Student: The target is an AfsA-related hotdog domain-containing protein from an unclassified Streptomyces.

Target sequence: MGRLSPTDVVLSPTTTPNTWQLRVDTRHPVLFDHPVDHAPGMLLAEAARQAAIAATGTTTPLIPTEIHSTYDHYVELDTPCHIHARPLPTTTPHHHVDITATQNGKEMFHTTLTTTPLP

Starting minibinder: QEIIDKIELLIMKLEKILNEAIDGADYDDGTTGYRLKFEIVSKDGDTVELKIDVELKVKLSEKAVKDLEDALKDVLKDSDVKVKKFKPTIPNPV

Computed backbone of the complex, before any changes:
Amino acid sequence: MGRLSPTDVVLSPTTTPNTWQLRVDTRHPVLFDHPVDHAPGMLLAEAARQAAIAATGTTTPLIPTEIHSTYDHYVELDTPCHIHARPLPTTTPHHHVDITATQNGKEMFHTTLTTTPLP
Amino acid sequence: QEIIDKIELLIMKLEKILNEAIDGADYDDGTTGYRLKFEIVSKDGDTVELKIDVELKVKLSEKAVKDLEDALKDVLKDSDVKVKKFKPTIPNPV
């Protein structure tokens, strides 16, 4: 089973803190391994992971303990999609980040990621 | 380090299966999604035991439900991480 390289970047920077534009490459052999007319969920999951890492800024190794993803609408491939990360208040030792994907001012996908340091 | 990598790989395999189900689904009901929850039950050197809860909210056929359950179990069986308990919540077929 193929796994994304740690250097596979799916986010393009913007001038707004904690906000990126989703980078869509329909030729990517893992993220687009079947014909689709909208962004596959694995692309959105990877974008959320990368955004959360960038938003937390910690160098401490963290493990995921919870992922809660909600899909409200398909993310269209022909329109810019913005990924926003909002770090939430920590419930020590857990870190929480709220990730949204927005297109045309509408929330298409939402996920909350919880991580903790490994003792 | 190695433990973290193993847990992250397991999560990616589980998410891939769940997202394949989501990719084939109709989102119009407004409740489509999933939740993965992991609890580290014990740690012994480079071995970790996990309790894993999986909730999926999506419309699936009877065959798709069975294929999904089989795929999830296969990932856990082949995992480099010891899974002590796996608690899937999969929707009833429509």
């Amino acid at each position: 089973m193929g796994r994304l390289s740690p250097t596979d970047v799916v986010l393009s920077p913007t001038t707004t803190p904690n906000t990126w534009q989703l980078r869509v490459d329909t030729r990517h052999p893992v993220l687009f391994d079947h014909p689709v007319d909208h962004a596959p969920g694995m692309l959105l999951a990877e974008a959320a992971r990368q955004a959360a890492i960038a938003a937390t800024g910690t160098t401490t190794p963290l493990i995921p303990t919870e992922i809660h993803s909600t899909y409200d609408h398909y993310v269209e491939l022909d329109t810019p999609c913005h990924i926003h990360a909002r770090p939430l208040p920590t419930t020590t030792p857990h870190h929480h980040v709220d990730i949204t994907a927005t297109q045309n001012g509408k929330e298409m996908f939402h996920t909350t990621l919880t991580t903790t340091p490994l003792p | 380090q190695e433990i973290i990598d193993k847990i992250e790989l397991l999560i990616m395999k589980l998410e891939k299966i769940l997202n394949e189900a989501i990719d084939g689904a109709d989102y119009d009901d407004g409740t489509t999604g999933y939740r993965l929850k992991f609890e580290i039950v014990s740690k012994d050197g480079d071995t970790v035991e996990l309790k894993i809860d999986v909730e999926l909210k999506v419309k699936l056929s009877e065959k798709a439900v069975k294929d999904l359950e089989d795929a999830l179990k296969d990932v856990l069986k082949d995992s480099d991480v010891k899974v002590k308990k796996f608690k899937p919540t999969i929707p009833n077929p429509v």

All structures and binding effects here are computational predictions, not experimental measurements.

What happens when the binder takes E15W, Y27R and I40W?

Tutor: This mutant is expected to be a weaker binder. W15 reaches the target's A45, I67 and L113, while R27 and W40 keep their predecessors' partners. However, the binder's first helix loses contacts with target R3 and I63. The bulky tryptophans may be hard to accommodate, though no single mutation can be blamed.

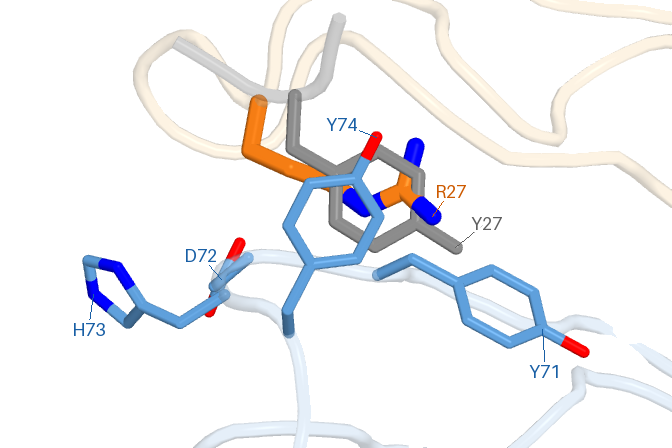
Y27R beside target Y71, D72, H73 and Y74, with the old side chain gray, the new one orange and target residues blue. Here and below, any dashes link polar atoms that lie close in one sampled model; the description keeps to bonds found in a majority of the models.

Student: What about E8Q and K37T?

Tutor: The ranking hardly moves. Binder position 8 only grazes the target either way. T37 largely gives up the lysine's contact with target E66, which suggests that contact is dispensable.

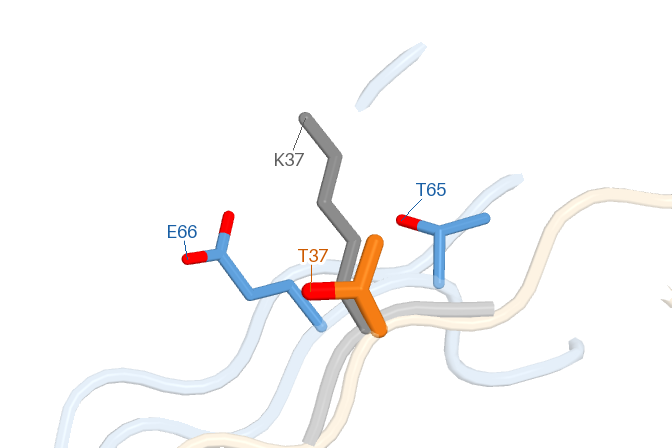
K37T near target T65 and E66.

Student: And D23Y, Y27K and F38Q?

Tutor: The mutant ranks about level with the baseline. Y23 trades a hydrogen bond to the target's G41 backbone for packing against H38, G41, Y71 and Y74. K27 lets go of the target's Y71 to Y74 loop region, while Q38 adds a hydrogen bond to its P64 backbone. Gains and losses may cancel.

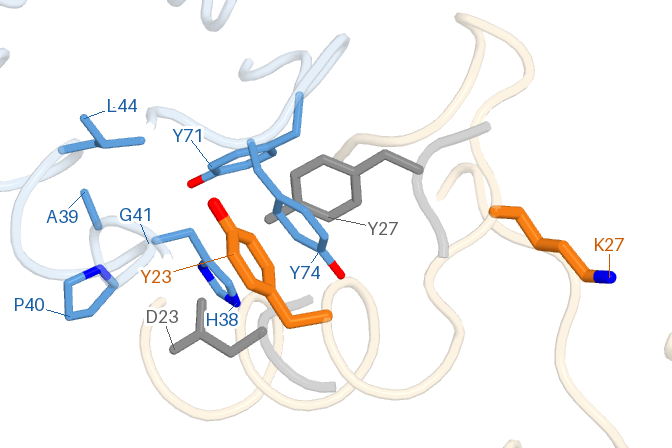
D23Y and Y27K with target H38, P40, G41, Y71 and Y74.

Student: How does E15H with K37T fare?

Tutor: It ranks far lower. H15 presses against target G41, A45 and F109, where the glutamate only brushed the surface. T37 makes no lasting contact, and the whole binder shifts. Since K37T was tolerated alongside E8Q, I suspect the histidine fits poorly at this mostly nonpolar spot.

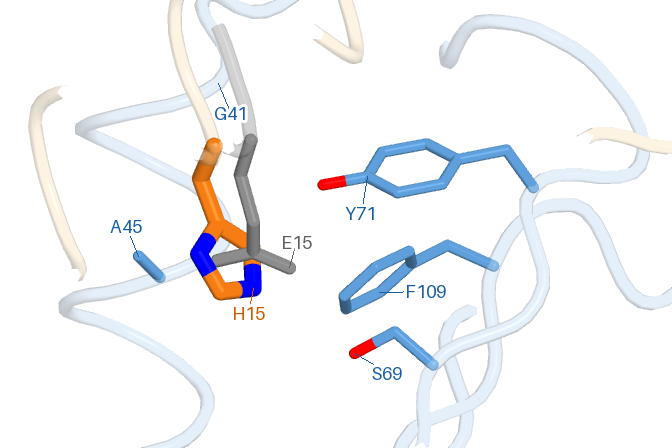
E15H near target G41, A45 and F109, with the old binder laid onto the new pose.

Student: Suppose we make E15I and I40W.

Tutor: A weaker binder is expected. I15 nestles against target M42 and I67, and W40 keeps I63 while hydrogen bonding to the P64 backbone. Elsewhere, binder M12 and K43 lose target R3 and L118, respectively. Both mutants carrying I40W rank lower, hinting that it is too bulky, but both also change position 15.

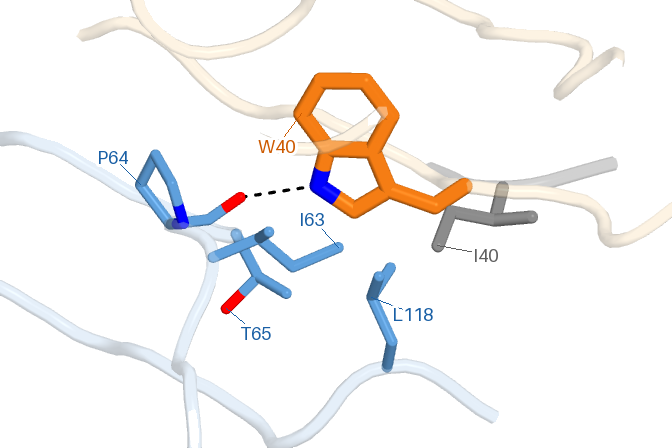
I40W beside target I63, P64, T65 and L118.

Student: What do E8L, Y34W and R35F do?

Tutor: They leave the ranking much as it is. L8 stays peripheral, and W34 adds contact with target I67 and a hydrogen bond to Y71. F35 lies against target E66 and H68 without the arginine's salt bridge or hydrogen bond, so those may not be essential.

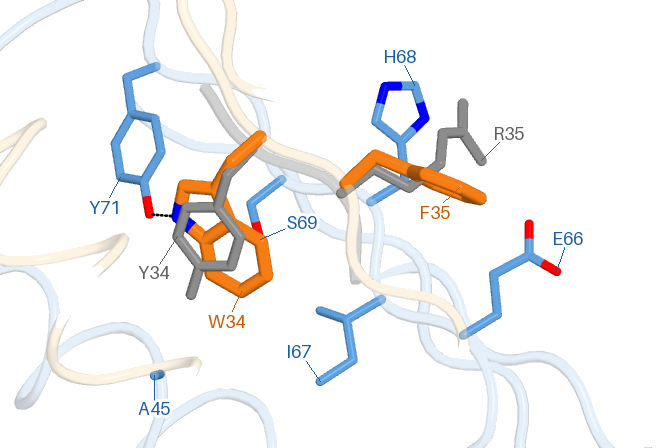
Y34W and R35F with target E66, I67, H68, S69 and Y71.

Student: How about I4V, E15K and I22V?

Tutor: No real change in binding is expected. The shorter V4 withdraws from the target's hydrophobic P61, I63 and L118 patch, while V22 still reaches its Y71. K15 rests on target M42 and I67, perhaps compensating through the nonpolar stem of its side chain.

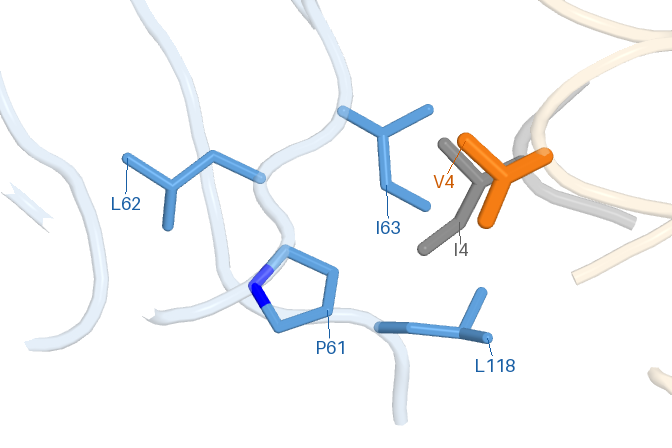
I4V near target P61, I63 and L118.

Student: And I4R, T32V and Y34L?

Tutor: That combination ranks lower. R4 keeps the isoleucine's partners but brings a charge to a hydrophobic patch, a plausible cost. V32 gains packing against target Y71. L34 keeps its backbone bond to target S69 but loses the tyrosine's packing on S69 and Y71, and binder R35 loses target H68. These effects cannot be separated.

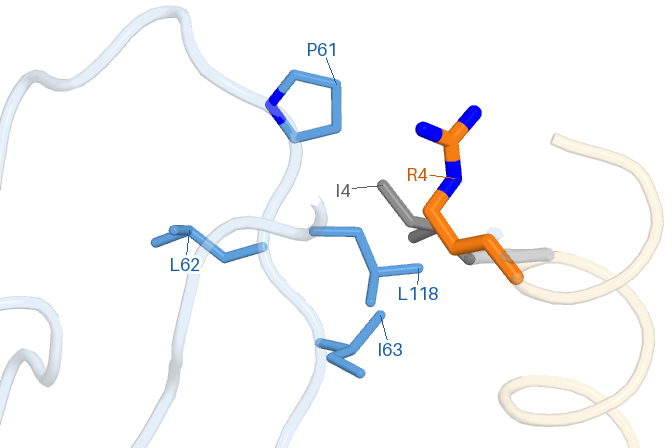
I4R against target P61, I63 and L118.

Student: What comes of L9S, M12E and Y27M?

Tutor: The ranking is essentially unchanged. S9 nearly loses target R3, but E12 forms a salt bridge with it and a hydrogen bond to the target's L4 backbone. M27 covers most of the tyrosine's footprint, missing target D72. The new polar contacts bring no evident net gain.

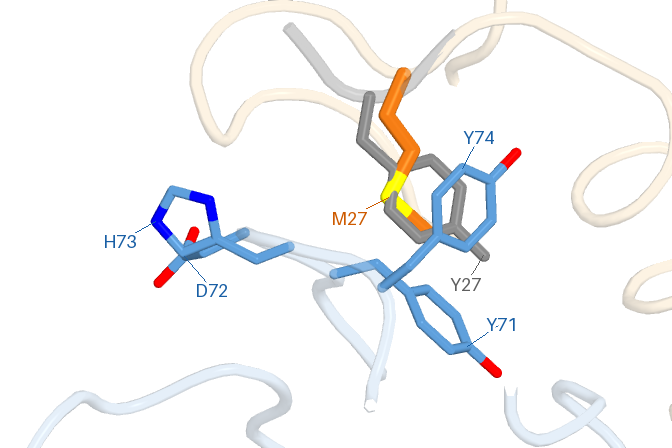
Y27M beside target Y71, D72, H73 and Y74.

Student: What if we combine E8D, D23Y and F38L?

Tutor: This mutant is expected to bind about as well as the baseline. D8 remains marginal. Y23 leaves target P40 and G41 for V36 and Y74, and hydrogen bonds to the D37 and H38 backbones. L38 preserves both the packing and the backbone bond with target T65, so an aromatic ring seems unnecessary there.

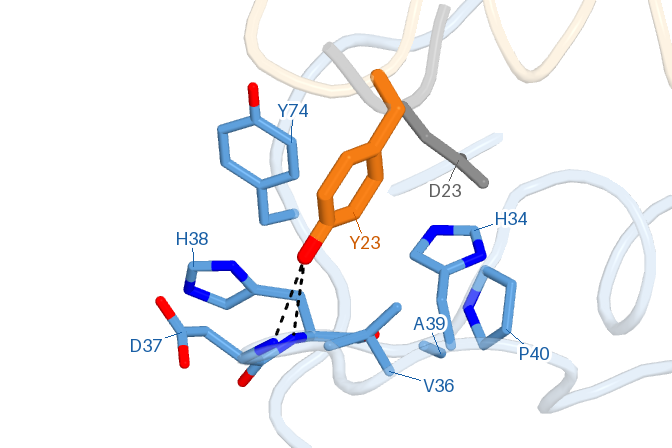
D23Y with target V36, D37, H38, P40 and Y74.

Student: And E8K with R35K?

Tutor: It ranks about the same. Reversing the charge at binder position 8 does little, consistent with its place on the fringe. K35 retains the salt bridge to target E66 and still touches H68, though without the hydrogen bond.

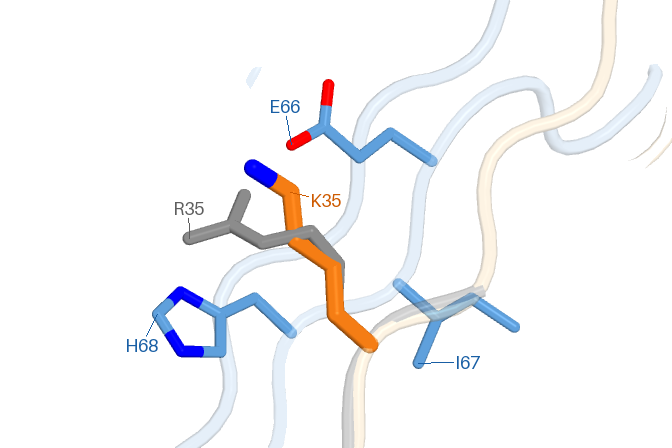
R35K beside target E66, I67 and H68.

Student: What about M12F and Y27R?

Tutor: The pair makes little difference to the ranking. F12 trades target R3 for M42, a more natural partner for a nonpolar ring. R27 keeps target Y71 and Y74 but loses D72 and H73, again suggesting that position 27 is permissive.

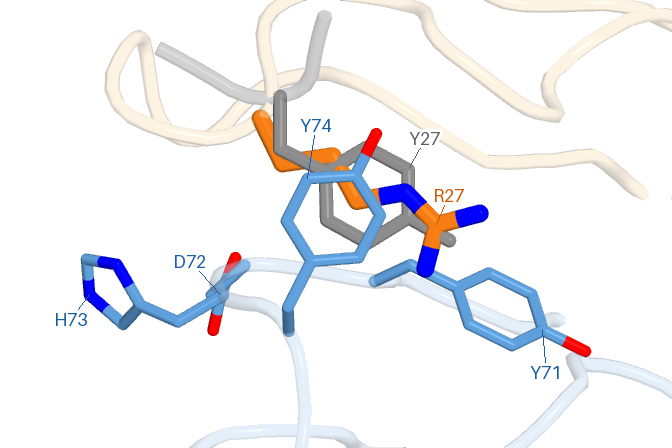
Y27R with target Y71, D72, H73 and Y74.

Student: How do R35S and F38L turn out?

Tutor: This mutant is expected to be a stronger binder and becomes the baseline. S35 still touches target H68 but gives up the hydrogen bond to it and the salt bridge to E66. L38 holds target T65 as before, and binder E15 and Y34 now lean on target I67. Smaller side chains might let the strands settle together, but the contacts don't clearly explain the gain, and F38L brought none in its earlier combination.

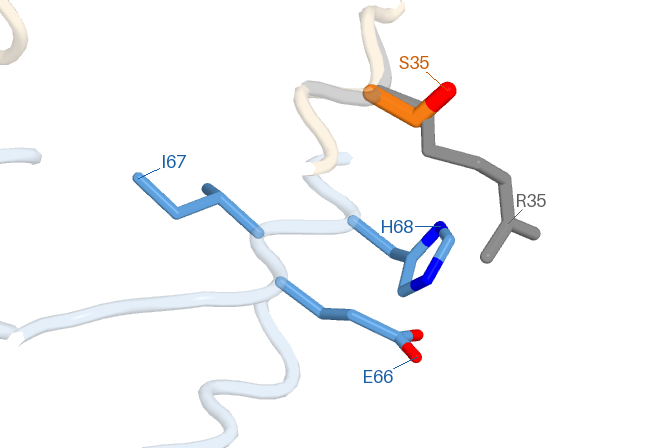
R35S beside target E66, I67 and H68.

Student: With those carried forward, what do Q1M, M12F and Y34L do?

Tutor: The mutant ranks higher, so all three join the baseline. M1 scarcely meets the target. F12 moves from target L4 to the hydrophobic V30 and M42. L34 loses target I67 but keeps its packing against S69 and Y71, and binder T32 now also lies against Y71. Better nonpolar fit is a reasonable inference. Yet M12F appeared earlier in an unchanged mutant and Y34L in a lower-ranked one, so any benefit seems to depend on context.

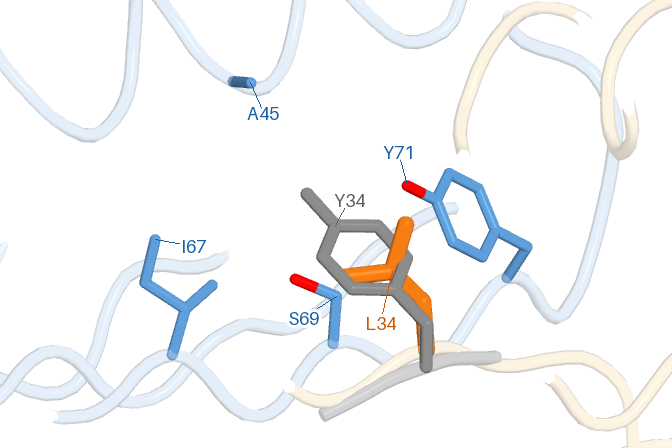
Y34L with target A45, I67, S69 and Y71.

Student: From that baseline, what about I7L, A25R and K37E?

Tutor: We expect a weaker binder, so the baseline stays. L7 still meets target I63, and R25 retains the backbone hydrogen bond to target Y74. E37 gains a hydrogen bond to target H68 but puts a negative charge beside E66. Repulsion is the likeliest explanation, and would fit the earlier tolerance of a neutral threonine there.

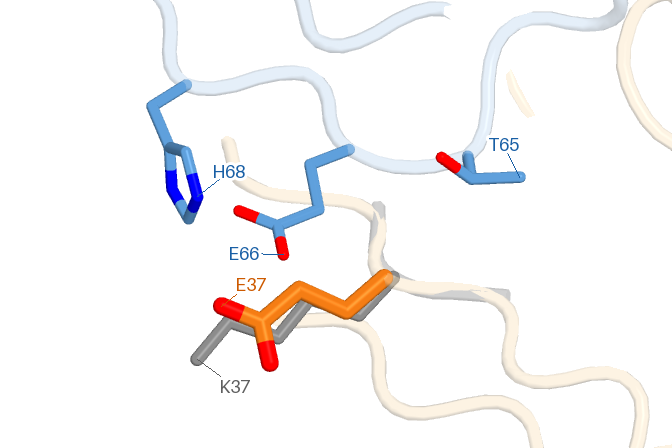
K37E near target T65, E66 and H68.

Student: And D23Y, Y27R and L36P?

Tutor: The mutant ranks far lower. Y23 loses hydrogen bonds to target H34 and G41, and R27 only skims target Y74. P36 retains a backbone bond with target I67, but binder T32 and L34 lose their packing against the target's strand. D23Y and Y27R were each tolerated in earlier combinations, so I suspect the proline, which lacks a backbone NH and tends to distort strands.

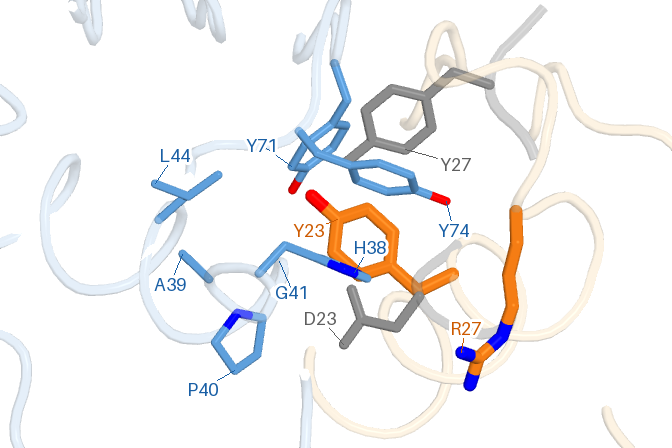
D23Y and Y27R with target H38, P40, G41, Y71 and Y74.

Student: Which design is best overall?

Tutor: The one carrying Q1M, M12F, Y34L, R35S and F38L, which ranks far higher than the start and has a confidently predicted interface.

Final sequence: MEIIDKIELLIFKLEKILNEAIDGADYDDGTTGLSLKLEIVSKDGDTVELKIDVELKVKLSEKAVKDLEDALKDVLKDSDVKVKKFKPTIPNPV

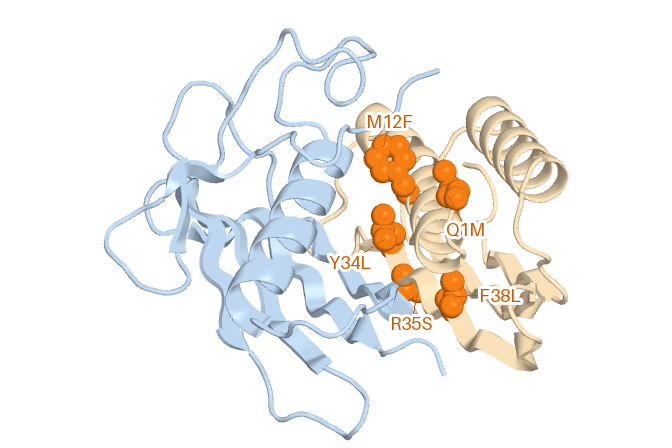
The final complex, with the target pale blue, the binder pale orange and side chains that differ from the start as orange spheres.

Student: So what does this target want from a binder?

Tutor: The predictions favor strand pairing, with the backbones of binder positions 32, 34, 36 and 38 bonded to target Y71, S69, I67 and T65. Leucines at 34, 36 and 38 and a small serine at 35 suit the best design.

They also favor nonpolar side chains on the target's hydrophobic patches: binder I4, I7 and I40 around I63, I11 on P64, and F12 against V30 and M42. Polar contacts complete the modelled interface, with binder K16 paired to target D33, N19 to Y71, and D23 to H34 and G41. Positions 8 and 27 appear tolerant.

The predictions argue most strongly against proline at binder position 36 and histidine at 15, and also against a negative charge at 37, tryptophan at 40 and perhaps arginine at 4. Each warning is an inference, because these mutations always come with others.